Fitting a minibinder to the helices of Arp2/3 subunit 4

How does a small protein cover greasy patches that are fringed with charges? That was the problem on human actin-related protein 2/3 complex subunit 4, where phenylalanines, methionines and small aliphatic residues lie among arginines, lysines and glutamates. Burying hydrocarbon is favorable, but stripping water from a charge has a price.

The target sequence: TATLRPYLSAVRATLQAALCLENFSSQVVERHNKPEVEVRSSKELLLQPVTISRNEKEKVLIEGSINSVRVSIAVKQADEIEKILCHKFMRFMMMRAENFFILRRKPVEGYDISFLITNFHTEQMYKHKLVDFVIHFMEEIDKEISEMKLSVNARARIVAEEFLKNF

The starting binder, two helices joined by a loop: SKKIEKILAEFRVFFEGVLEALIEDVKKDFRNYDPNGEVELTEEEQQGIYNHLKGIQLDYEEIFIEKLERKEQ

Backbone model:
Amino acid sequence: TATLRPYLSAVRATLQAALCLENFSSQVVERHNKPEVEVRSSKELLLQPVTISRNEKEKVLIEGSINSVRVSIAVKQADEIEKILCHKFMRFMMMRAENFFILRRKPVEGYDISFLITNFHTEQMYKHKLVDFVIHFMEEIDKEISEMKLSVNARARIVAEEFLKNF
Amino acid sequence: SKKIEKILAEFRVFFEGVLEALIEDVKKDFRNYDPNGEVELTEEEQQGIYNHLKGIQLDYEEIFIEKLERKEQ
Repeated sequence: TATLRPYLSAVRATLQAALCLENFSSQVVERHNKPEVEVRSSKELLLQPVTISRNEKEKVLIEGSINSVRVSIAVKQADEIEKILCHKFMRFMMMRAENFFILRRKPVEGYDISFLITNFHTEQMYKHKLVDFVIHFMEEIDKEISEMKLSVNARARIVAEEFLKNF
Repeated sequence: SKKIEKILAEFRVFFEGVLEALIEDVKKDFRNYDPNGEVELTEEEQQGIYNHLKGIQLDYEEIFIEKLERKEQ
């Protein structure tokens, strides 16, 4: 299994680069006198989609457009219990009002959640903080799902083993 | 043998008797980062957890059978 640290480092670097390119060059447009400049400037600044993979099931897709960056994340859900735990934790994160740029549905096939970062967000928050939020989300969901699954299994194991030691 | 089948039946009753407590323990784990209980497990999710625990029960039944058969020779 690829280590988490190089994976997250690649995601952070890519997202930082995408936010620097998308949100600043394409926002300055003179509409009256230079329509070709507007079109060319916007198109030249669009990033090609980048996929960053940890393994077969854990990956990130970063997509740039004129005024936004979409970050789509596939989270490890190897079995049914991880799926349940993942969905519960995601609902909790989405209920926090401060995360209004989180897309609640799966807008990209093959991914579990998407973040849409727009000029609105970069005008209100430092880009570094937006990147930190995404990376922190990825760290926390991976950690918490794994720990909860281990706890559930350990409780069941303890109960079964307590019975078994009588025989 | 009949002894092994009786012990397995006792295990099933025992494990099933604590399943609700195990599910409540999972709910407590969620409260570690949702201490106000703002998001609850749906009934579908609770059924899924129950099914997961039943799977573990079945795995241990197989372990019991193997252990008890070795003791009887």

However plausible they look, all structures and binding outcomes here were computed, not measured. Residues numbered up to 73 are the binder's, and higher numbers are the target's. Each mutant was built on and compared with the working design, the best one so far.

Introduced into the starting binder, D25N+E45D+K71L was a predicted improvement. On the second helix, Asp45 paired with target Lys88, where the longer glutamate had reached Arg91. Asn25 gave up a salt bridge to Arg155, and Leu71 lost a hydrogen bond to the Phe167 backbone. No substitution could be credited alone, and all were carried forward.

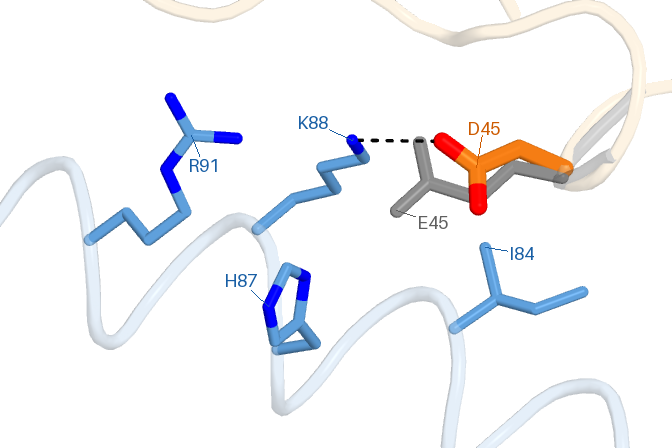
E45D, with the old side chain gray, the new one orange, and target Ile84, Lys88 and Arg91 blue. Throughout, dashed lines are the polar contacts of just the one model drawn; the text goes by what most predictions agree on, which may be fewer bonds.

Predicted binding after I7Q+V26I+V39I improved. Gln7 and Ile26 kept their predecessors' partners, Phe167 and Val152, while Ile39 in the loop stayed against Lys88 and Phe92 but left Arg91. New contacts from Phe11 and Lys67 to target Leu164 may have helped. This became the working design.

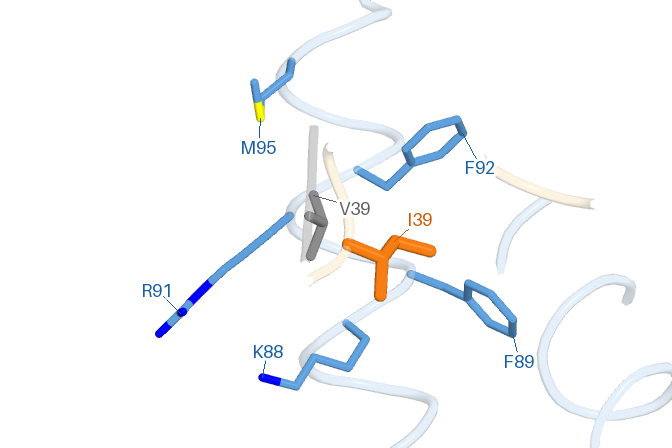
V39I beside target Lys88, Arg91 and Phe92.

Against the target, the I39G+H52Y+F64L mutant was modelled on par with the working design and was not kept. Gly39 shed most of that position's packing, whereas Tyr52 preserved histidine's hydrogen bond to Asn153 and added contact with Asp79 and Val152. Leu64 retained phenylalanine's partners. Gains and losses may have cancelled.

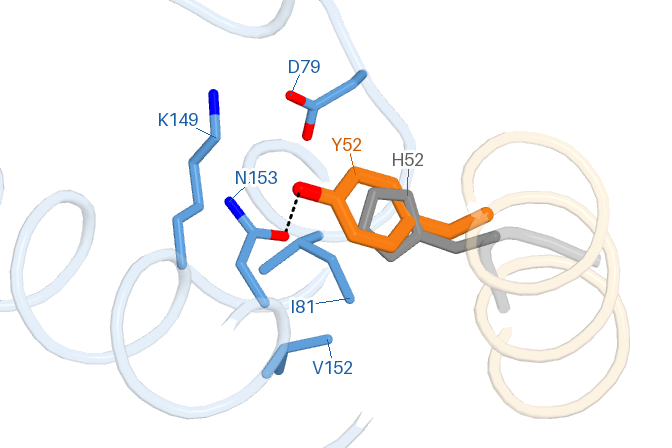
H52Y among target Asp79, Ile81, Val152 and Asn153.

L22V+I39D+H52A was a large predicted setback. Val22, on the first helix, traded Arg155 and Ala156 for Val152, and Ala52 could not hydrogen-bond to Asn153. Asp39 formed salt bridges with Lys88 and Arg91 but left Phe92. The new charge pairs apparently could not repay the losses.

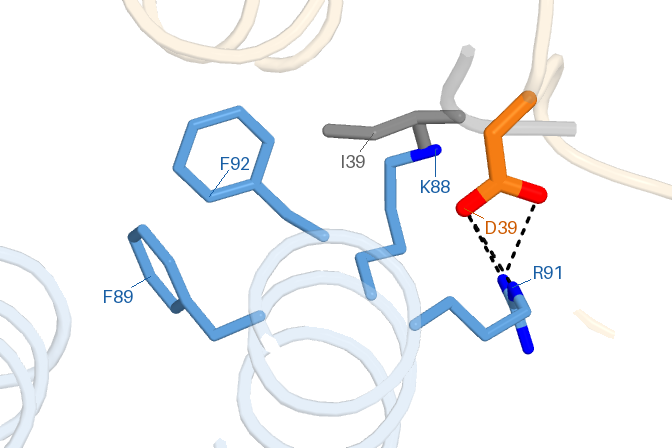
I39D near target Lys88, Arg91 and Phe92.

Computed binding after G17E+E38D+Y60E was reduced. Tyr60 had lain across Arg157, Ala160 and Glu161, hydrogen-bonding to the last, but Glu60 touched only Ala160. Losing the ring plausibly outweighed Asp38's new salt bridge to Arg96. Position 17 had no lasting target contact in either form.

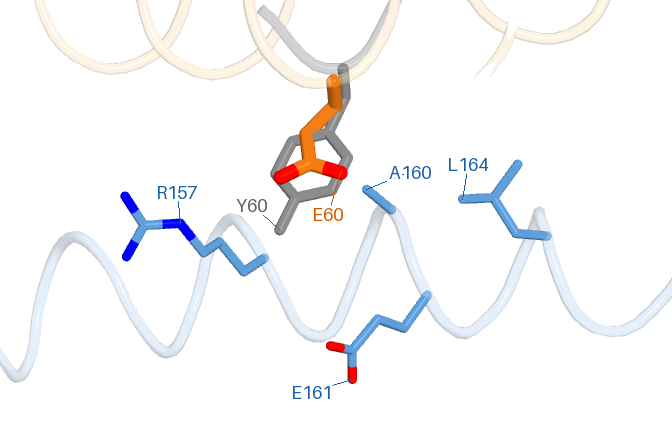
Y60E facing target Arg157, Ala160 and Glu161.

The D29N+H52I+Y60H mutant was predicted to perform far worse than the working design. The original residues had made polar links to Ser151, Arg155, Asn153 and Glu161. Disturbing them together may have been too much, but the mutant could not be placed reliably on the target, so its contacts were unknown.

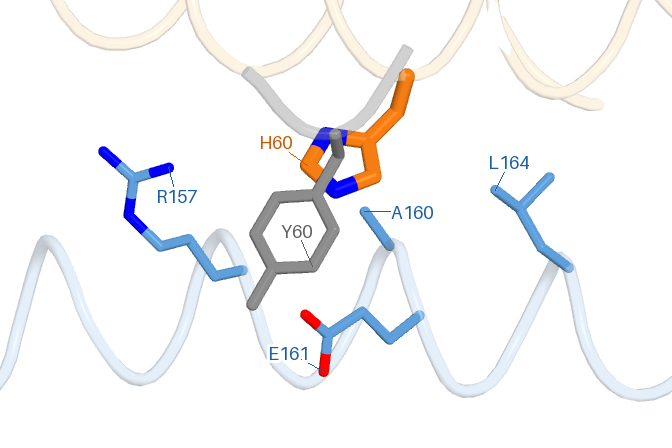
Y60H with target Arg157, Ala160 and Glu161.

In this binder, L22Y+D45E was a major setback for modelled binding. Tyr22 hydrogen-bonded to the backbone of Ser151 and Val152 but lost leucine's contact with Ala156, while Glu45 switched from Lys88 back to Arg91. Gln7 and Phe11 also lost contacts, suggesting that the bulky ring displaced the first helix.

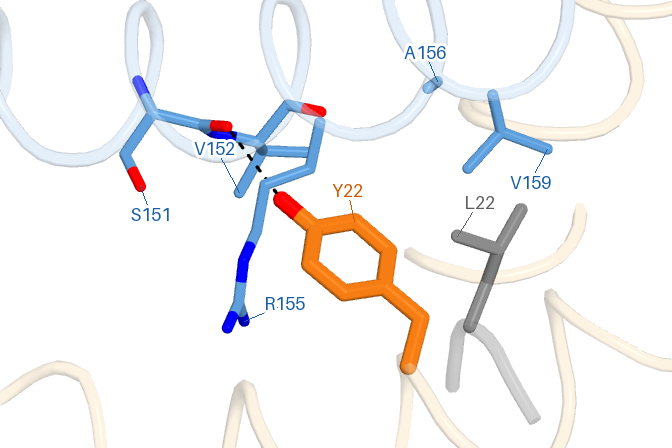
L22Y against target Ser151, Val152, Arg155 and Ala156.

Expected binding after F30L+Y33W+H52Y was about unchanged. Leu30 let go of Leu85 and Phe89, but the larger Trp33 covered both, perhaps compensating. Tyr52 again held Asn153. Tyr60 lost its hydrogen bond to Glu161, hinting that this bond was dispensable.

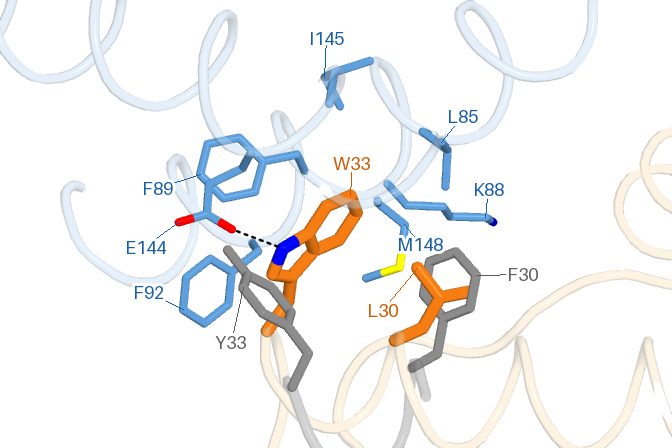
Y33W and F30L near target Leu85, Phe89, Glu144 and Met148.

The E10V+Y33V+Y60Q mutant fared far worse than the working design in the predictions. Val33 fell short of Phe89 and Phe92, and Gln60 kept only Ala160. Val10 settled against Phe163, seemingly a poor return for two aromatic rings.

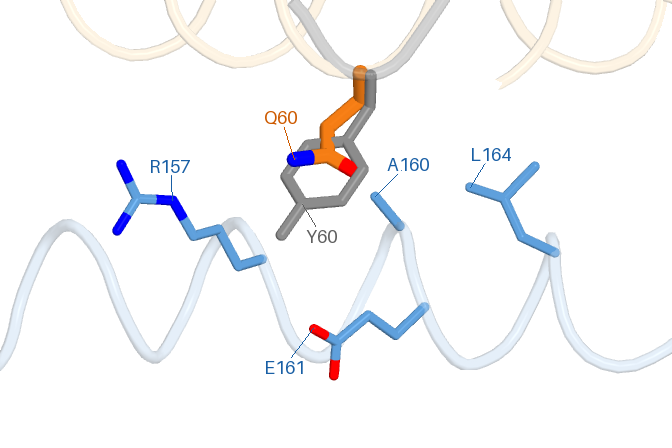
Y60Q opposite target Arg157, Ala160 and Glu161.

E20L+Y33R+F64L was a neutral change for predicted binding. Arg33 lay along Phe89 and Phe92 and formed a salt bridge with Glu144, so a long chain with a charged tip appeared able to stand in for tyrosine. Leu64 lost Phe163 but kept Leu164 and Phe167, and position 20 stayed off the interface.

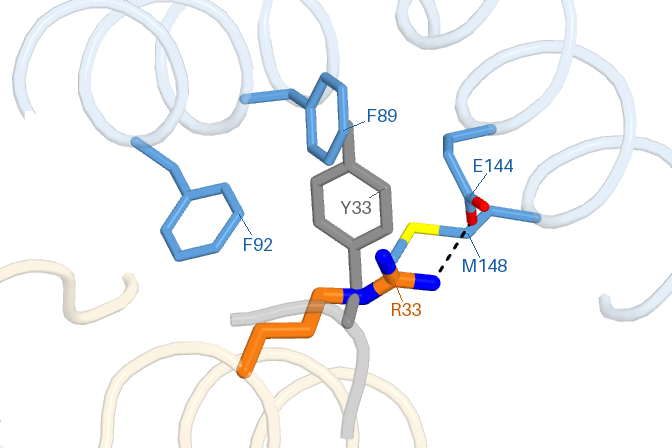
Y33R by target Phe89, Phe92 and Glu144, with the old binder laid onto the new pose.

Modelled binding after D59E+F64L was essentially unchanged. Glu59 reached Arg157 for a salt bridge that the shorter aspartate had not made, and Leu64 again gave up Phe163. The effects were presumably small or offsetting.

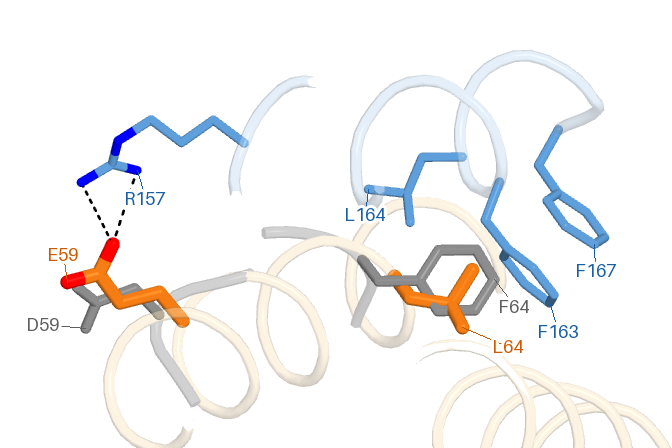
F64L and D59E alongside target Arg157, Phe163, Leu164 and Phe167.

The L22V+N25D+E40Q mutant was computed to bind worse than the working design. Val22 again lost Ala156, a likely cost of its shorter reach, although Asp25 regained the Arg155 salt bridge. Gln40 kept a hydrogen bond to Lys88 through its backbone.

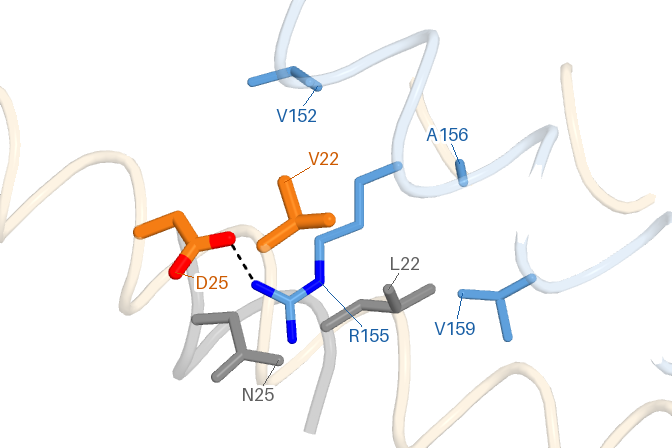
L22V and N25D near target Val152, Arg155 and Ala156.

Introducing Y33R+D59E was predicted to be neutral. Arg33 kept Phe89, left Phe92 and paired with Glu144 and Glu147, while Glu59 paired with Arg157. Water competes well for surface charges, which may explain why these salt bridges brought no gain.

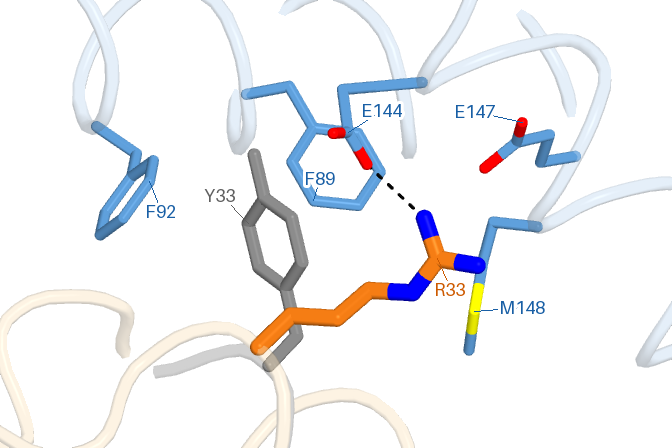
Y33R among target Phe89, Glu144, Glu147 and Met148.

Computed binding after D29E+Y33K+F64L stayed about the same. Glu29 lost aspartate's links to Ser151 and Arg155, and Leu64 lost Phe163. Lys33 maintained contact with Phe89 and Phe92 and bridged to Glu144, much as arginine could.

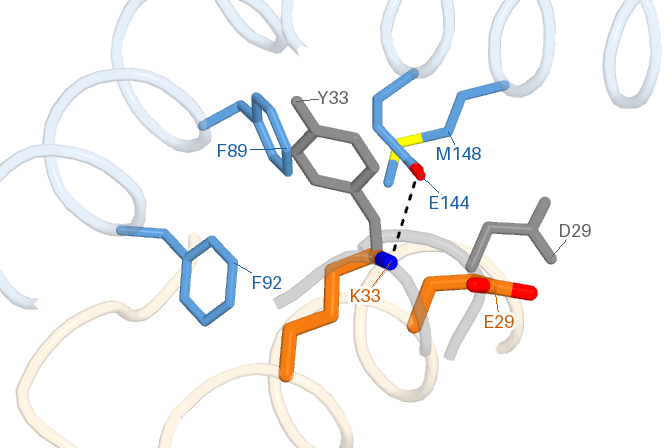
Y33K and D29E by target Phe89, Phe92, Glu144 and Met148, with the old binder laid onto the new pose.

The N25D+I26V+D29E mutant probably performed worse than the working design, as modelled. The substituted residues' contacts did not explain this: Val26 and Glu29 kept the same partners, and Asp25 added a salt bridge to Arg155.

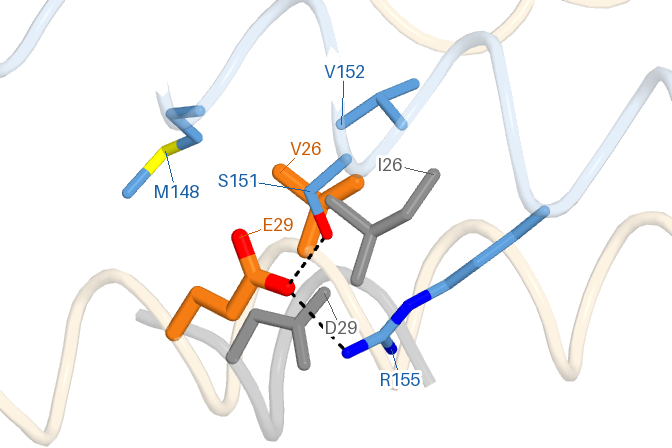
D29E and I26V beside target Ser151, Val152 and Arg155.

D29E+Y33K+I39V was a neutral change for expected binding. Glu29 only grazed Met148 and Arg155, but Lys33 again combined packing with a Glu144 salt bridge, and Val39 added Arg91 and Met95 to isoleucine's partners. The working design remained the second mutant.

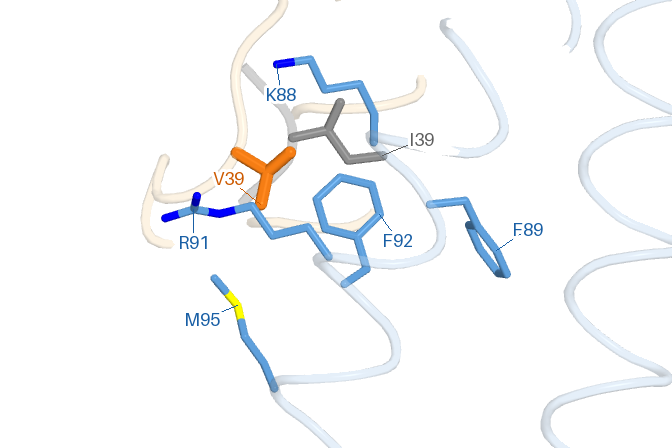
I39V next to target Lys88, Arg91, Phe92 and Met95.

Predicted binding after I26V+K28E improved slightly, and both substitutions were kept. Val26 touched Val152 as isoleucine had, and position 28 had no steady partner before or after, so the contacts offered no explanation.

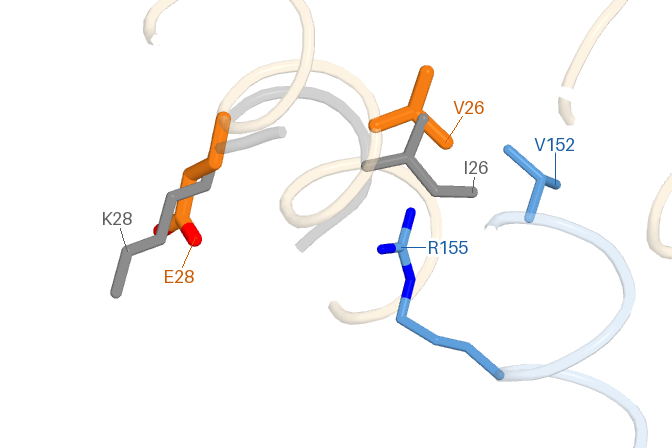
I26V and K28E with target Val152 and Arg155.

That mutant was the best overall. It differed from the start by I7Q+D25N+K28E+V39I+E45D+K71L and was predicted to bind far better, with a confidently modelled interface.

Its sequence: SKKIEKQLAEFRVFFEGVLEALIENVKEDFRNYDPNGEIELTEEDQQGIYNHLKGIQLDYEEIFIEKLERLEQ

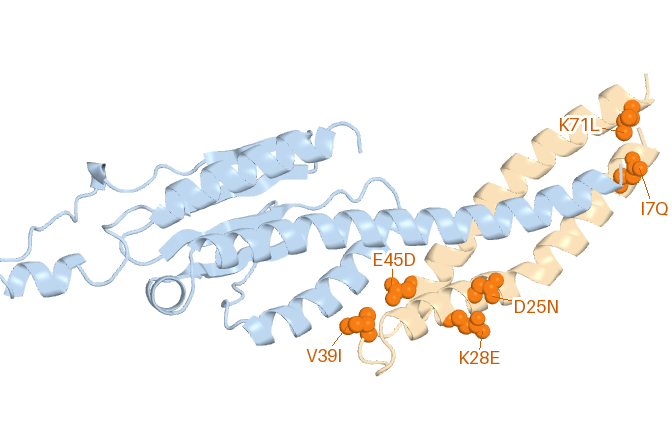
The final complex, with the target pale blue, the binder pale orange and the side chains that differ from the start as orange spheres.

For this target, the predictions favored close packing along the helix running from Val152 to Leu164. They favored leucine at binder position 22, over Arg155 and Ala156, and tyrosine at 60, across Arg157, Ala160 and Glu161. Every mutant that replaced either fared worse, though always with other substitutions present. Position 52 suited a ring able to hydrogen-bond to Asn153, either histidine or tyrosine. Binder Phe11, Phe14 and Phe15 covered the patch around Ala160 and Phe163 but were never varied.

Other positions were more forgiving. Position 33 accepted an aromatic or a long, positively charged side chain against Phe89 and Glu144, position 64 accepted phenylalanine or leucine, and position 39 accepted isoleucine, valine or even glycine. Asn25 and Asp45 accompanied the better designs. The predictions argued against valine or tyrosine at 22, smaller polar residues at 60, aliphatic residues at 52 and, less certainly, valine at 33 or aspartate at 39. They gave no support to trading good packing for extra salt bridges.